Scientist: The surface our nanobody covers on small ribosomal subunit protein bS16 takes in a helix face, neighbouring strands and proline-rich loops.

The target sequence is: MVRLRLTRVGKKKQPSYRLVAANSTSPRDGRFIEILGHYNPLTDPPTVVFKEDKILAWLQKGAQPTDAVKQLLVTGGIWQKFTGKEHKWPEPPKQEPAPSPAPEASVPSEAVKEPVETA

The starting nanobody is: QVQLVESGGGLVQAGDSLTLSCAASGRTDSIGAMGWFRQHPGKEREFVASINWRDGSTYYADSVKGRFTISRDDVKNMVYLQMNSLKPEDTAVYYCAASFLDFPFRYEKYYPYWGQGTQVTVSS

Computed backbone of the complex, before any changes:
Amino acid sequence: MVRLRLTRVGKKKQPSYRLVAANSTSPRDGRFIEILGHYNPLTDPPTVVFKEDKILAWLQKGAQPTDAVKQLLVTGGIWQKFTGKEHKWPEPPKQEPAPSPAPEASVPSEAVKEPVETA
Amino acid sequence: QVQLVESGGGLVQAGDSLTLSCAASGRTDSIGAMGWFRQHPGKEREFVASINWRDGSTYYADSVKGRFTISRDDVKNMVYLQMNSLKPEDTAVYYCAASFLDFPFRYEKYYPYWGQGTQVTVSS
């Protein structure tokens, strides 16, 4: 079985990753079949350079991405091209409207919008 | 597939300490990193801290460095945010977030899973 996985490379204090196709029996730091791109999380914004055509070809052959790789493919839109469907992660919660004024500023009546002098 | 629940928020006074907790459940063995974000009233959400699940490396926003400490308990699948020397400027809703990447860093688009948030209010 072929996996699409991230292999850590680069300087020991500056991690970066290659996206590779590899046999599932291969050691994580060992042999791989093909380099499919790179990912540097330490740049601002992070650098993601994926060889889309090669990735799609491996996916169509049944290669299984790790959860980390799938996340990057979804973020970059490649996963959606493979499935032909939109992909949504759960939405982050939106902050509620601004909270009531500080407690010392008014009477404890958060539903009232009328001007309130002293409580 | 990952559920996050924050706790520990509340009202405190400037200079106080507070510890936030976040419990992860679901596909927790695939988590590569967890982090905390916060949203001030009327502002966009901002990064606070993150921790790499594999090697324990931590990253902090400059505004909290030296005051806040992120830590984890990988047996209980918990992440904590110890907040010391709290200031009124720290008042926000704090969100726990999780990623399958080892280094999602400060970019919330690299955190697919979020908790509901917990309010922290710091009085002067």

Numbering runs sequentially along each chain, without an antibody scheme. How do the two meet?

Colleague: The structures and binding outcomes here are all computer predictions, not measurements. The binder's CDR3 loop supplies most of the contact: Phe100 and Leu101 lie on the target helix around Gln71, while Phe103 and Tyr107 reach the target's Pro41 and Asp44, respectively. CDR1 meets target Asp67, and the framework rests near target Pro93.

Scientist: What happens in the first round, with binder Ser30 to Gly and Asp102 to Trp?

Colleague: The pair is predicted to diminish binding, so the starting design remains the parent. Glycine gives up the serine's hydrogen bond to target Asp67. Trp102 leans on target Tyr17, which the aspartate only grazes, but binder Phe103 loses that ring and binder Tyr110 leaves target Leu72. Either substitution could be responsible.

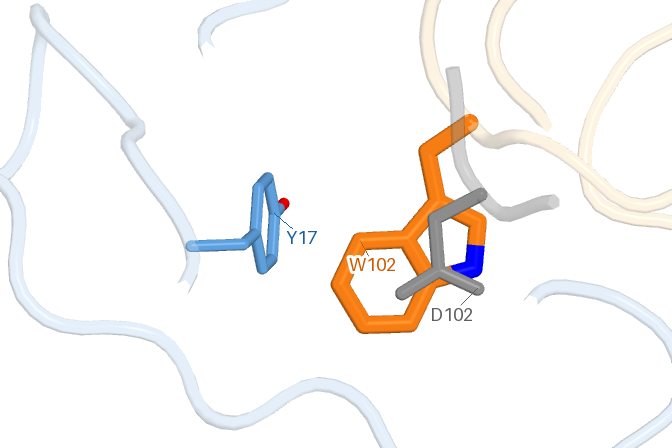
Binder Asp102 to Trp beside target Tyr17, with the old side chain gray, the new one orange and the target blue. These views use one predicted model apiece and draw its polar contacts as dashes; the description keeps to bonds found in a majority of the models.

Scientist: And Arg27 to Tyr with Pro112 to Val?

Colleague: The modelled interface improves, and this becomes the parent. In CDR1, a salt bridge to target Asp67 gives way to a tyrosine that lies against it and forms a hydrogen bond. In CDR3, Val112 touches target Gln71 and Trp89, as proline does. A closer fit or a freer backbone may help, but the two effects can't be separated.

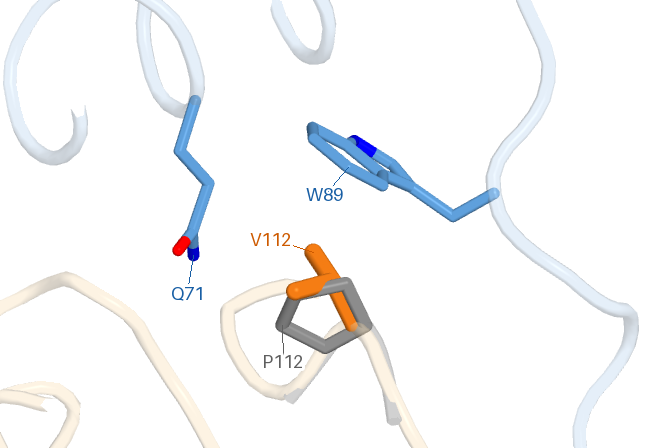
Binder Pro112 to Val, with target Gln71 and Trp89.

Scientist: What about Phe103 to Arg and Tyr107 to Phe?

Colleague: Predicted binding is about the same, and the parent stays. Arg103 keeps target Pro15 but loses Pro41 and a backbone hydrogen bond to Tyr39, and sits near the target's positively charged Arg8. Phe107 still meets target Pro46. The binder shifts, bringing its Phe105 onto Pro41, which may compensate.

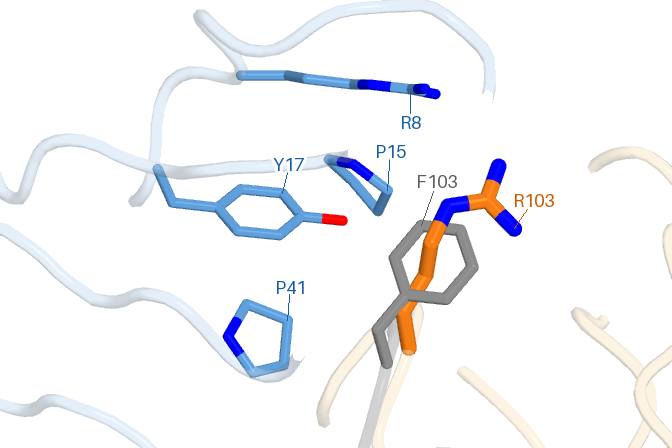
Binder Phe103 to Arg among target Arg8, Pro15, Tyr17 and Pro41.

Scientist: How do Val112 to Tyr and Tyr113 to Phe fare?

Colleague: The modelled interface deteriorates sharply, so neither is kept. Tyr112 adds hydrogen bonds to target Thr75 and the Gln71 backbone, while Phe113 holds target Trp89 but loses Pro90. Those contacts don't readily explain so large a drop, and they show that extra hydrogen bonds guarantee nothing.

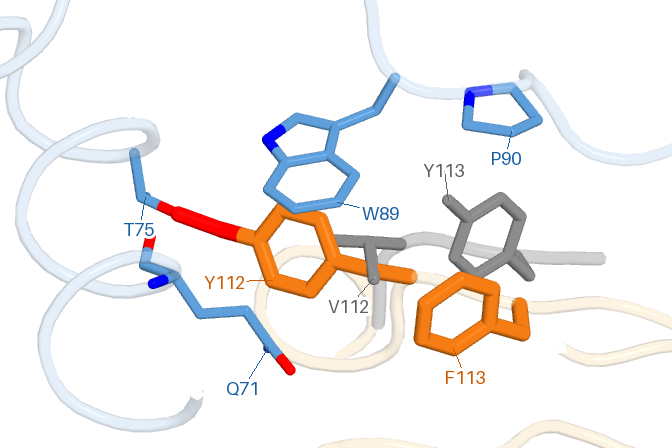
Binder Val112 to Tyr and Tyr113 to Phe, with target Gln71, Thr75, Trp89 and Pro90.

Scientist: What does Ser99 to Thr do?

Colleague: It leaves predicted binding essentially level, and serine stays. Both side chains offer a hydroxyl to target Gln71, so the added methyl seems tolerated, although binder Tyr107 slips off target Pro46.

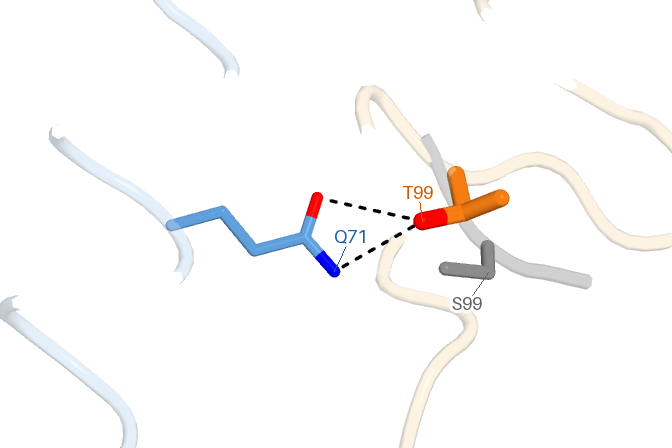
Binder Ser99 to Thr next to target Gln71.

Scientist: And Phe105 to Met?

Colleague: That substitution is predicted to boost binding and is carried forward. Phenylalanine only brushes target Pro41, whereas methionine settles against target Leu42. A flexible hydrophobic chain probably fits this loop better than a rigid ring. The gain comes even though the binder moves and its Phe103 loses the backbone hydrogen bond to target Tyr39.

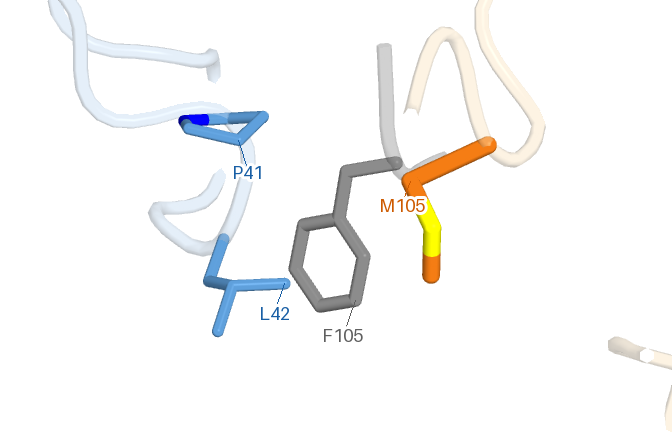
Binder Phe105 to Met beside target Pro41 and Leu42.

Scientist: What comes of Leu101 to Thr with Tyr107 to Pro?

Colleague: They are predicted to diminish binding greatly, and the parent stands. Leu101 spans target Ala68, Gln71 and Leu72, but the shorter threonine reaches only Leu72. Pro107 retains target Pro46 while losing the tyrosine's hold on Asp44, hydrogen bond included. Both losses plausibly matter, despite new contacts from binder Met105.

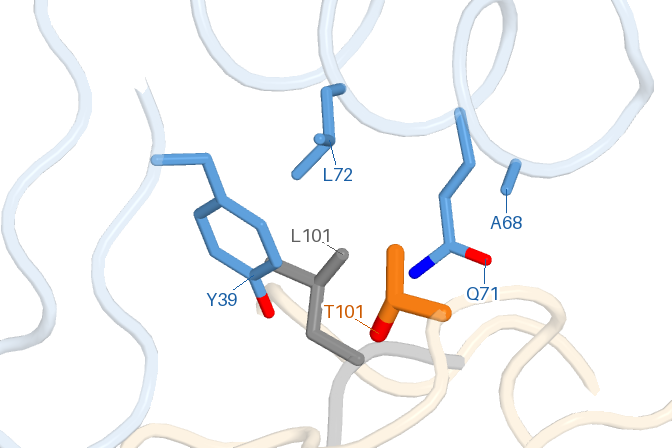
Binder Leu101 to Thr, with target Tyr39, Ala68, Gln71 and Leu72.

Scientist: How about Phe100 to Leu and Tyr107 to Phe?

Colleague: Here the modelled interface deteriorates, and both are dropped. Leu100 no longer reaches target Ala68. Phe107 remains against target Asp44 and Pro46 but has no hydroxyl to bond with the aspartate. As the binder repositions, its Ser30 also loses the hydrogen bond to target Asp67, so there are several possible causes.

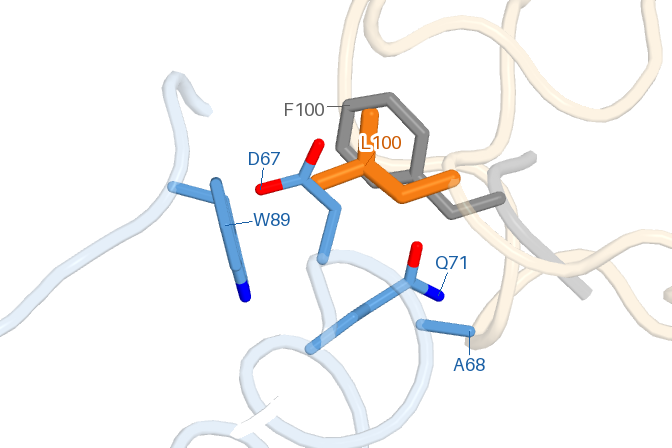
Binder Phe100 to Leu among target Asp67, Ala68, Gln71 and Trp89.

Scientist: And the round with Ser30 to Ala and Tyr111 to Ile?

Colleague: The modelled interface deteriorates severely, leaving the parent in place. Alanine touches target Asp67 without serine's hydrogen bond, and Ile111 lacks even the tyrosine's glancing contact with target Gln71. Elsewhere, binder Phe103 leaves target Pro15 and Tyr17, and binder Arg106 loses its salt bridge to target Asp44. Tyr111 might support the shape of CDR3, but this pair can't establish that.

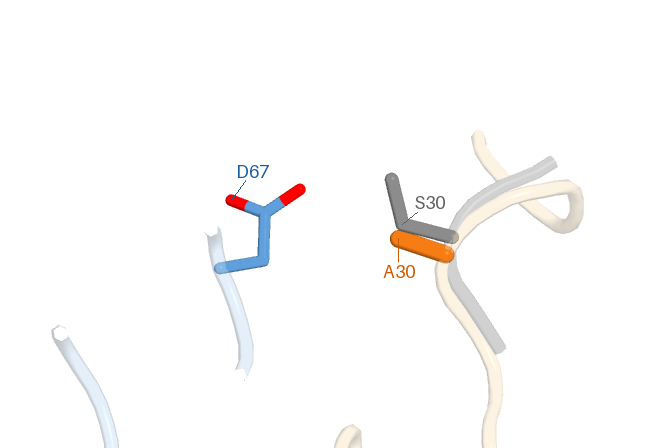
Binder Ser30 to Ala next to target Asp67.

Scientist: What follows from Tyr107 to Glu and Val112 to Lys?

Colleague: Together they are predicted to diminish binding steeply, so neither stays. Glu107 replaces a hydrogen bond to target Asp44 with a nearby negative charge, which probably repels it. Lys112 keeps target Gln71 and Trp89 and adds a hydrogen bond to Thr75, though its length and charge could carry their own cost.

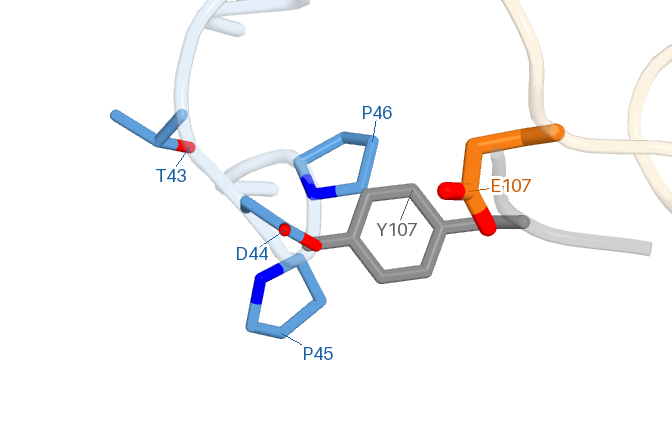
Binder Tyr107 to Glu, with target Thr43, Asp44, Pro45 and Pro46.

Scientist: What about Phe103 to Tyr?

Colleague: Predicted binding holds steady, and the parent is unchanged. The ring still rests on target Pro15 and Pro41 but leaves Tyr17 as the binder shifts, suggesting that contact is dispensable.

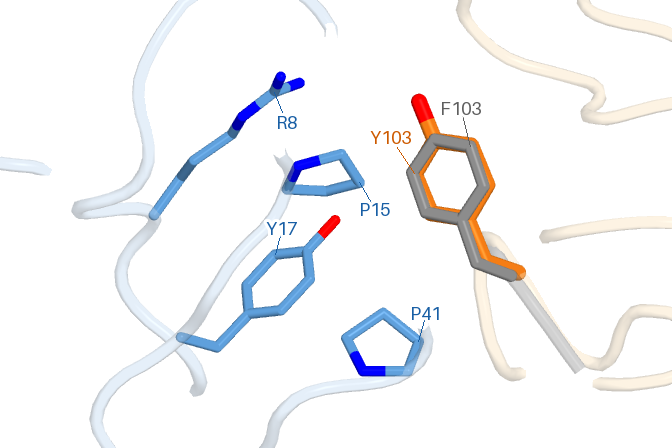
Binder Phe103 to Tyr among target Arg8, Pro15, Tyr17 and Pro41.

Scientist: And Tyr107 to Gln?

Colleague: It is predicted to diminish binding, so tyrosine stays. Glutamine touches target Pro46 but neither lies against Asp44 nor bonds to it. Binder Phe103 regains its backbone bond to target Tyr39, apparently without making up the difference. Being polar seems insufficient at 107, where tyrosine offers both reach and a broad ring.

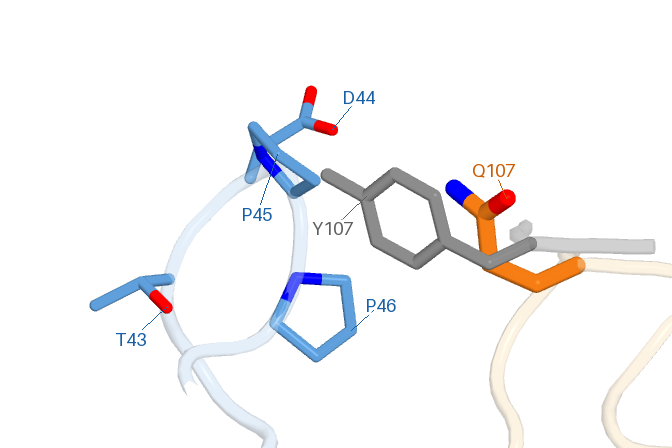
Binder Tyr107 to Gln beside target Thr43, Asp44, Pro45 and Pro46.

Scientist: How does Phe103 to Tyr do alongside Tyr113 to Leu?

Colleague: The modelled interface improves, and both enter the parent. Tyr103 again keeps target Pro15 and Pro41, while Leu113 releases target Trp89 and stays on Pro90. In the shifted arrangement, binder Leu101 gains target Tyr39. In the framework, Gln116 takes over target Gln95 from Gln39, and the binder's Arg45 and Tyr95 leave target Pro93. Since Tyr103 alone is neutral, Leu113 probably drives the gain, by itself or in combination.

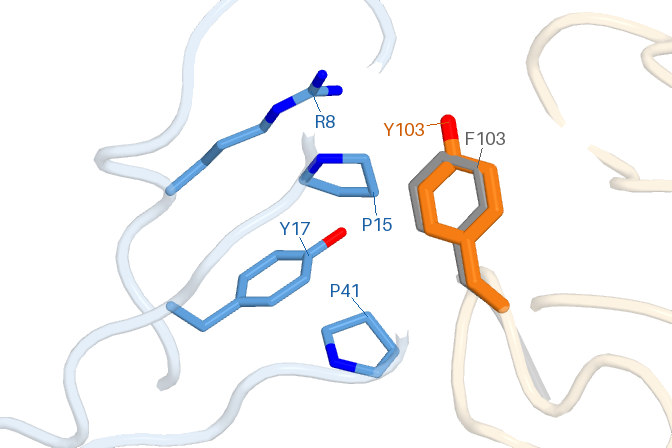
Binder Phe103 to Tyr, with target Arg8, Pro15, Tyr17 and Pro41.

Scientist: What happens with Leu101 to Ser and Lys109 to Gln?

Colleague: The modelled interface deteriorates badly, and the pair is discarded. Serine forms a hydrogen bond to target Gln71 but surrenders leucine's fit against Tyr39, Ala68, Gln71 and Leu72. Gln109 hardly reaches target Thr75, where lysine lies close, and binder Phe100 loses Ala68. Uncovering that largely hydrophobic patch is a likely cost, though it isn't isolated here.

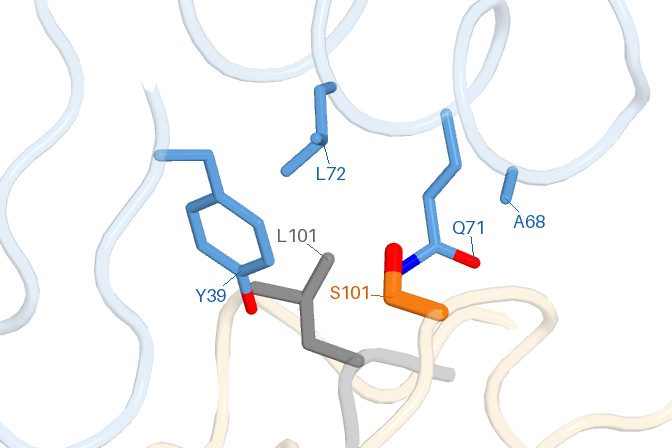
Binder Leu101 to Ser among target Tyr39, Ala68, Gln71 and Leu72.

Scientist: And Arg106 to Lys with Val112 to Leu?

Colleague: These are predicted to diminish binding and aren't kept. Lys106 preserves the salt bridge to target Asp44, and Leu112 still meets target Gln71 and Trp89, so local contacts offer no explanation. The binder's movement may matter: its Lys109 leaves target Thr75, its Leu113 leaves target Pro90, and its framework returns to the earlier contacts.

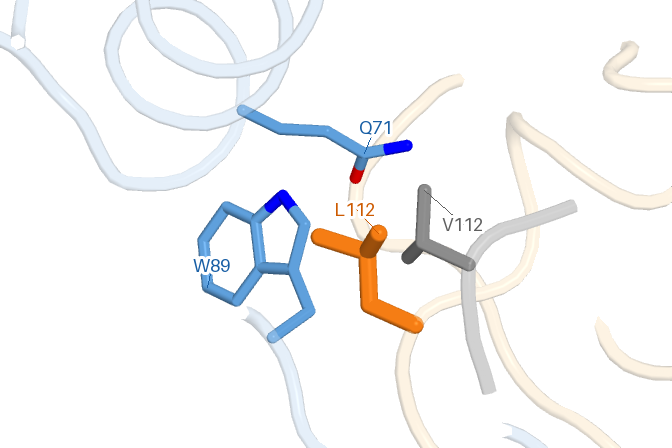
Binder Val112 to Leu beside target Gln71 and Trp89.

Scientist: What does Tyr110 to Trp do?

Colleague: The modelled interface deteriorates, so tyrosine remains. Tryptophan keeps target Pro46, Thr75 and the backbone bond to Gln71, and adds Val48 and Leu72. However, the binder shifts and its Lys109 loses Thr75. The larger ring may reach more surface at the expense of overall fit.

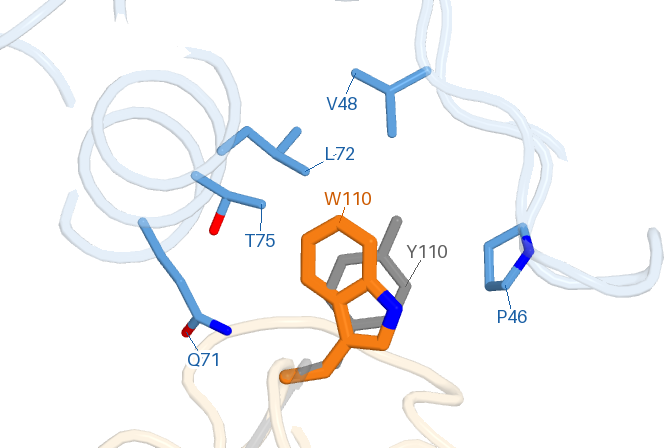
Binder Tyr110 to Trp, with target Pro46, Val48, Gln71, Leu72 and Thr75.

Scientist: And Phe100 to Trp?

Colleague: It is predicted to diminish binding strongly, and the parent is retained. Trp100 keeps target Asp67 and Gln71 but loses Ala68 and Trp89. The framework moves back onto target Pro93, while binder Leu113 and Gln116 leave target Pro90 and Gln95. The bigger ring seems unable to sit where phenylalanine does.

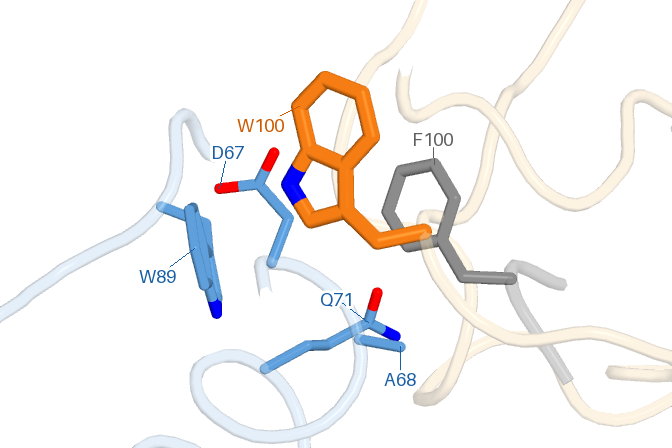
Binder Phe100 to Trp among target Asp67, Ala68, Gln71 and Trp89.

Scientist: Which design comes out best overall?

Colleague: The one carrying Arg27 to Tyr, Phe103 to Tyr, Phe105 to Met, Pro112 to Val and Tyr113 to Leu. Its predicted binding is far better than the start's, and its interface is modelled with confidence, although Tyr27 is no longer among the contacts.

Its sequence is: QVQLVESGGGLVQAGDSLTLSCAASGYTDSIGAMGWFRQHPGKEREFVASINWRDGSTYYADSVKGRFTISRDDVKNMVYLQMNSLKPEDTAVYYCAASFLDYPMRYEKYYVLWGQGTQVTVSS

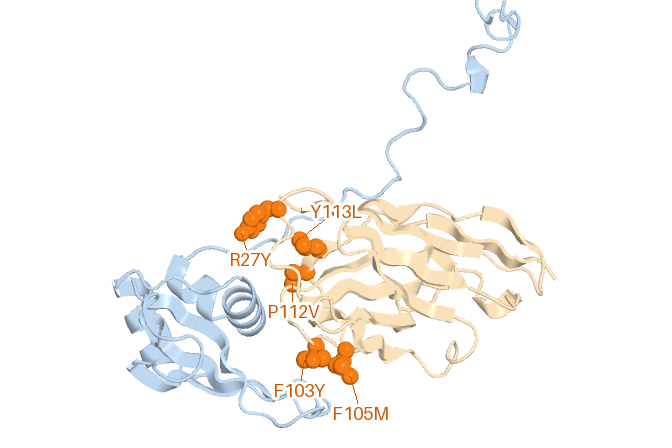
The whole final complex, with the target pale blue, the binder pale orange and side chains that differ from the start as orange spheres.

Scientist: So what does this target want from a binder?

Colleague: The predictions favor a CDR3 that covers the helix with well-fitted hydrophobic side chains: phenylalanine at 100 and, judging from paired substitutions, leucine at 101 and compact valine at 112. Target Gln71 takes hydrogen bonds from binder Ser99 and the backbone at 100 and 110, while binder Ser30 offers a hydroxyl to target Asp67.

Along the target's Leu42 and Asp44 loop, they favor flexible Met105 and hydrogen-bonding Tyr107 on the binder, with Arg106 supplying a salt bridge. Binder position 103 is fairly tolerant, and leucine at 113 appears to suit target Pro90.

They argue against tryptophan at 100 or 110 and glutamine at 107. Less certainly, because those substitutions come in pairs, they also disfavor small polar residues at 101, an acid at 107, side chains larger than valine at 112 and loss of the hydroxyl at 30.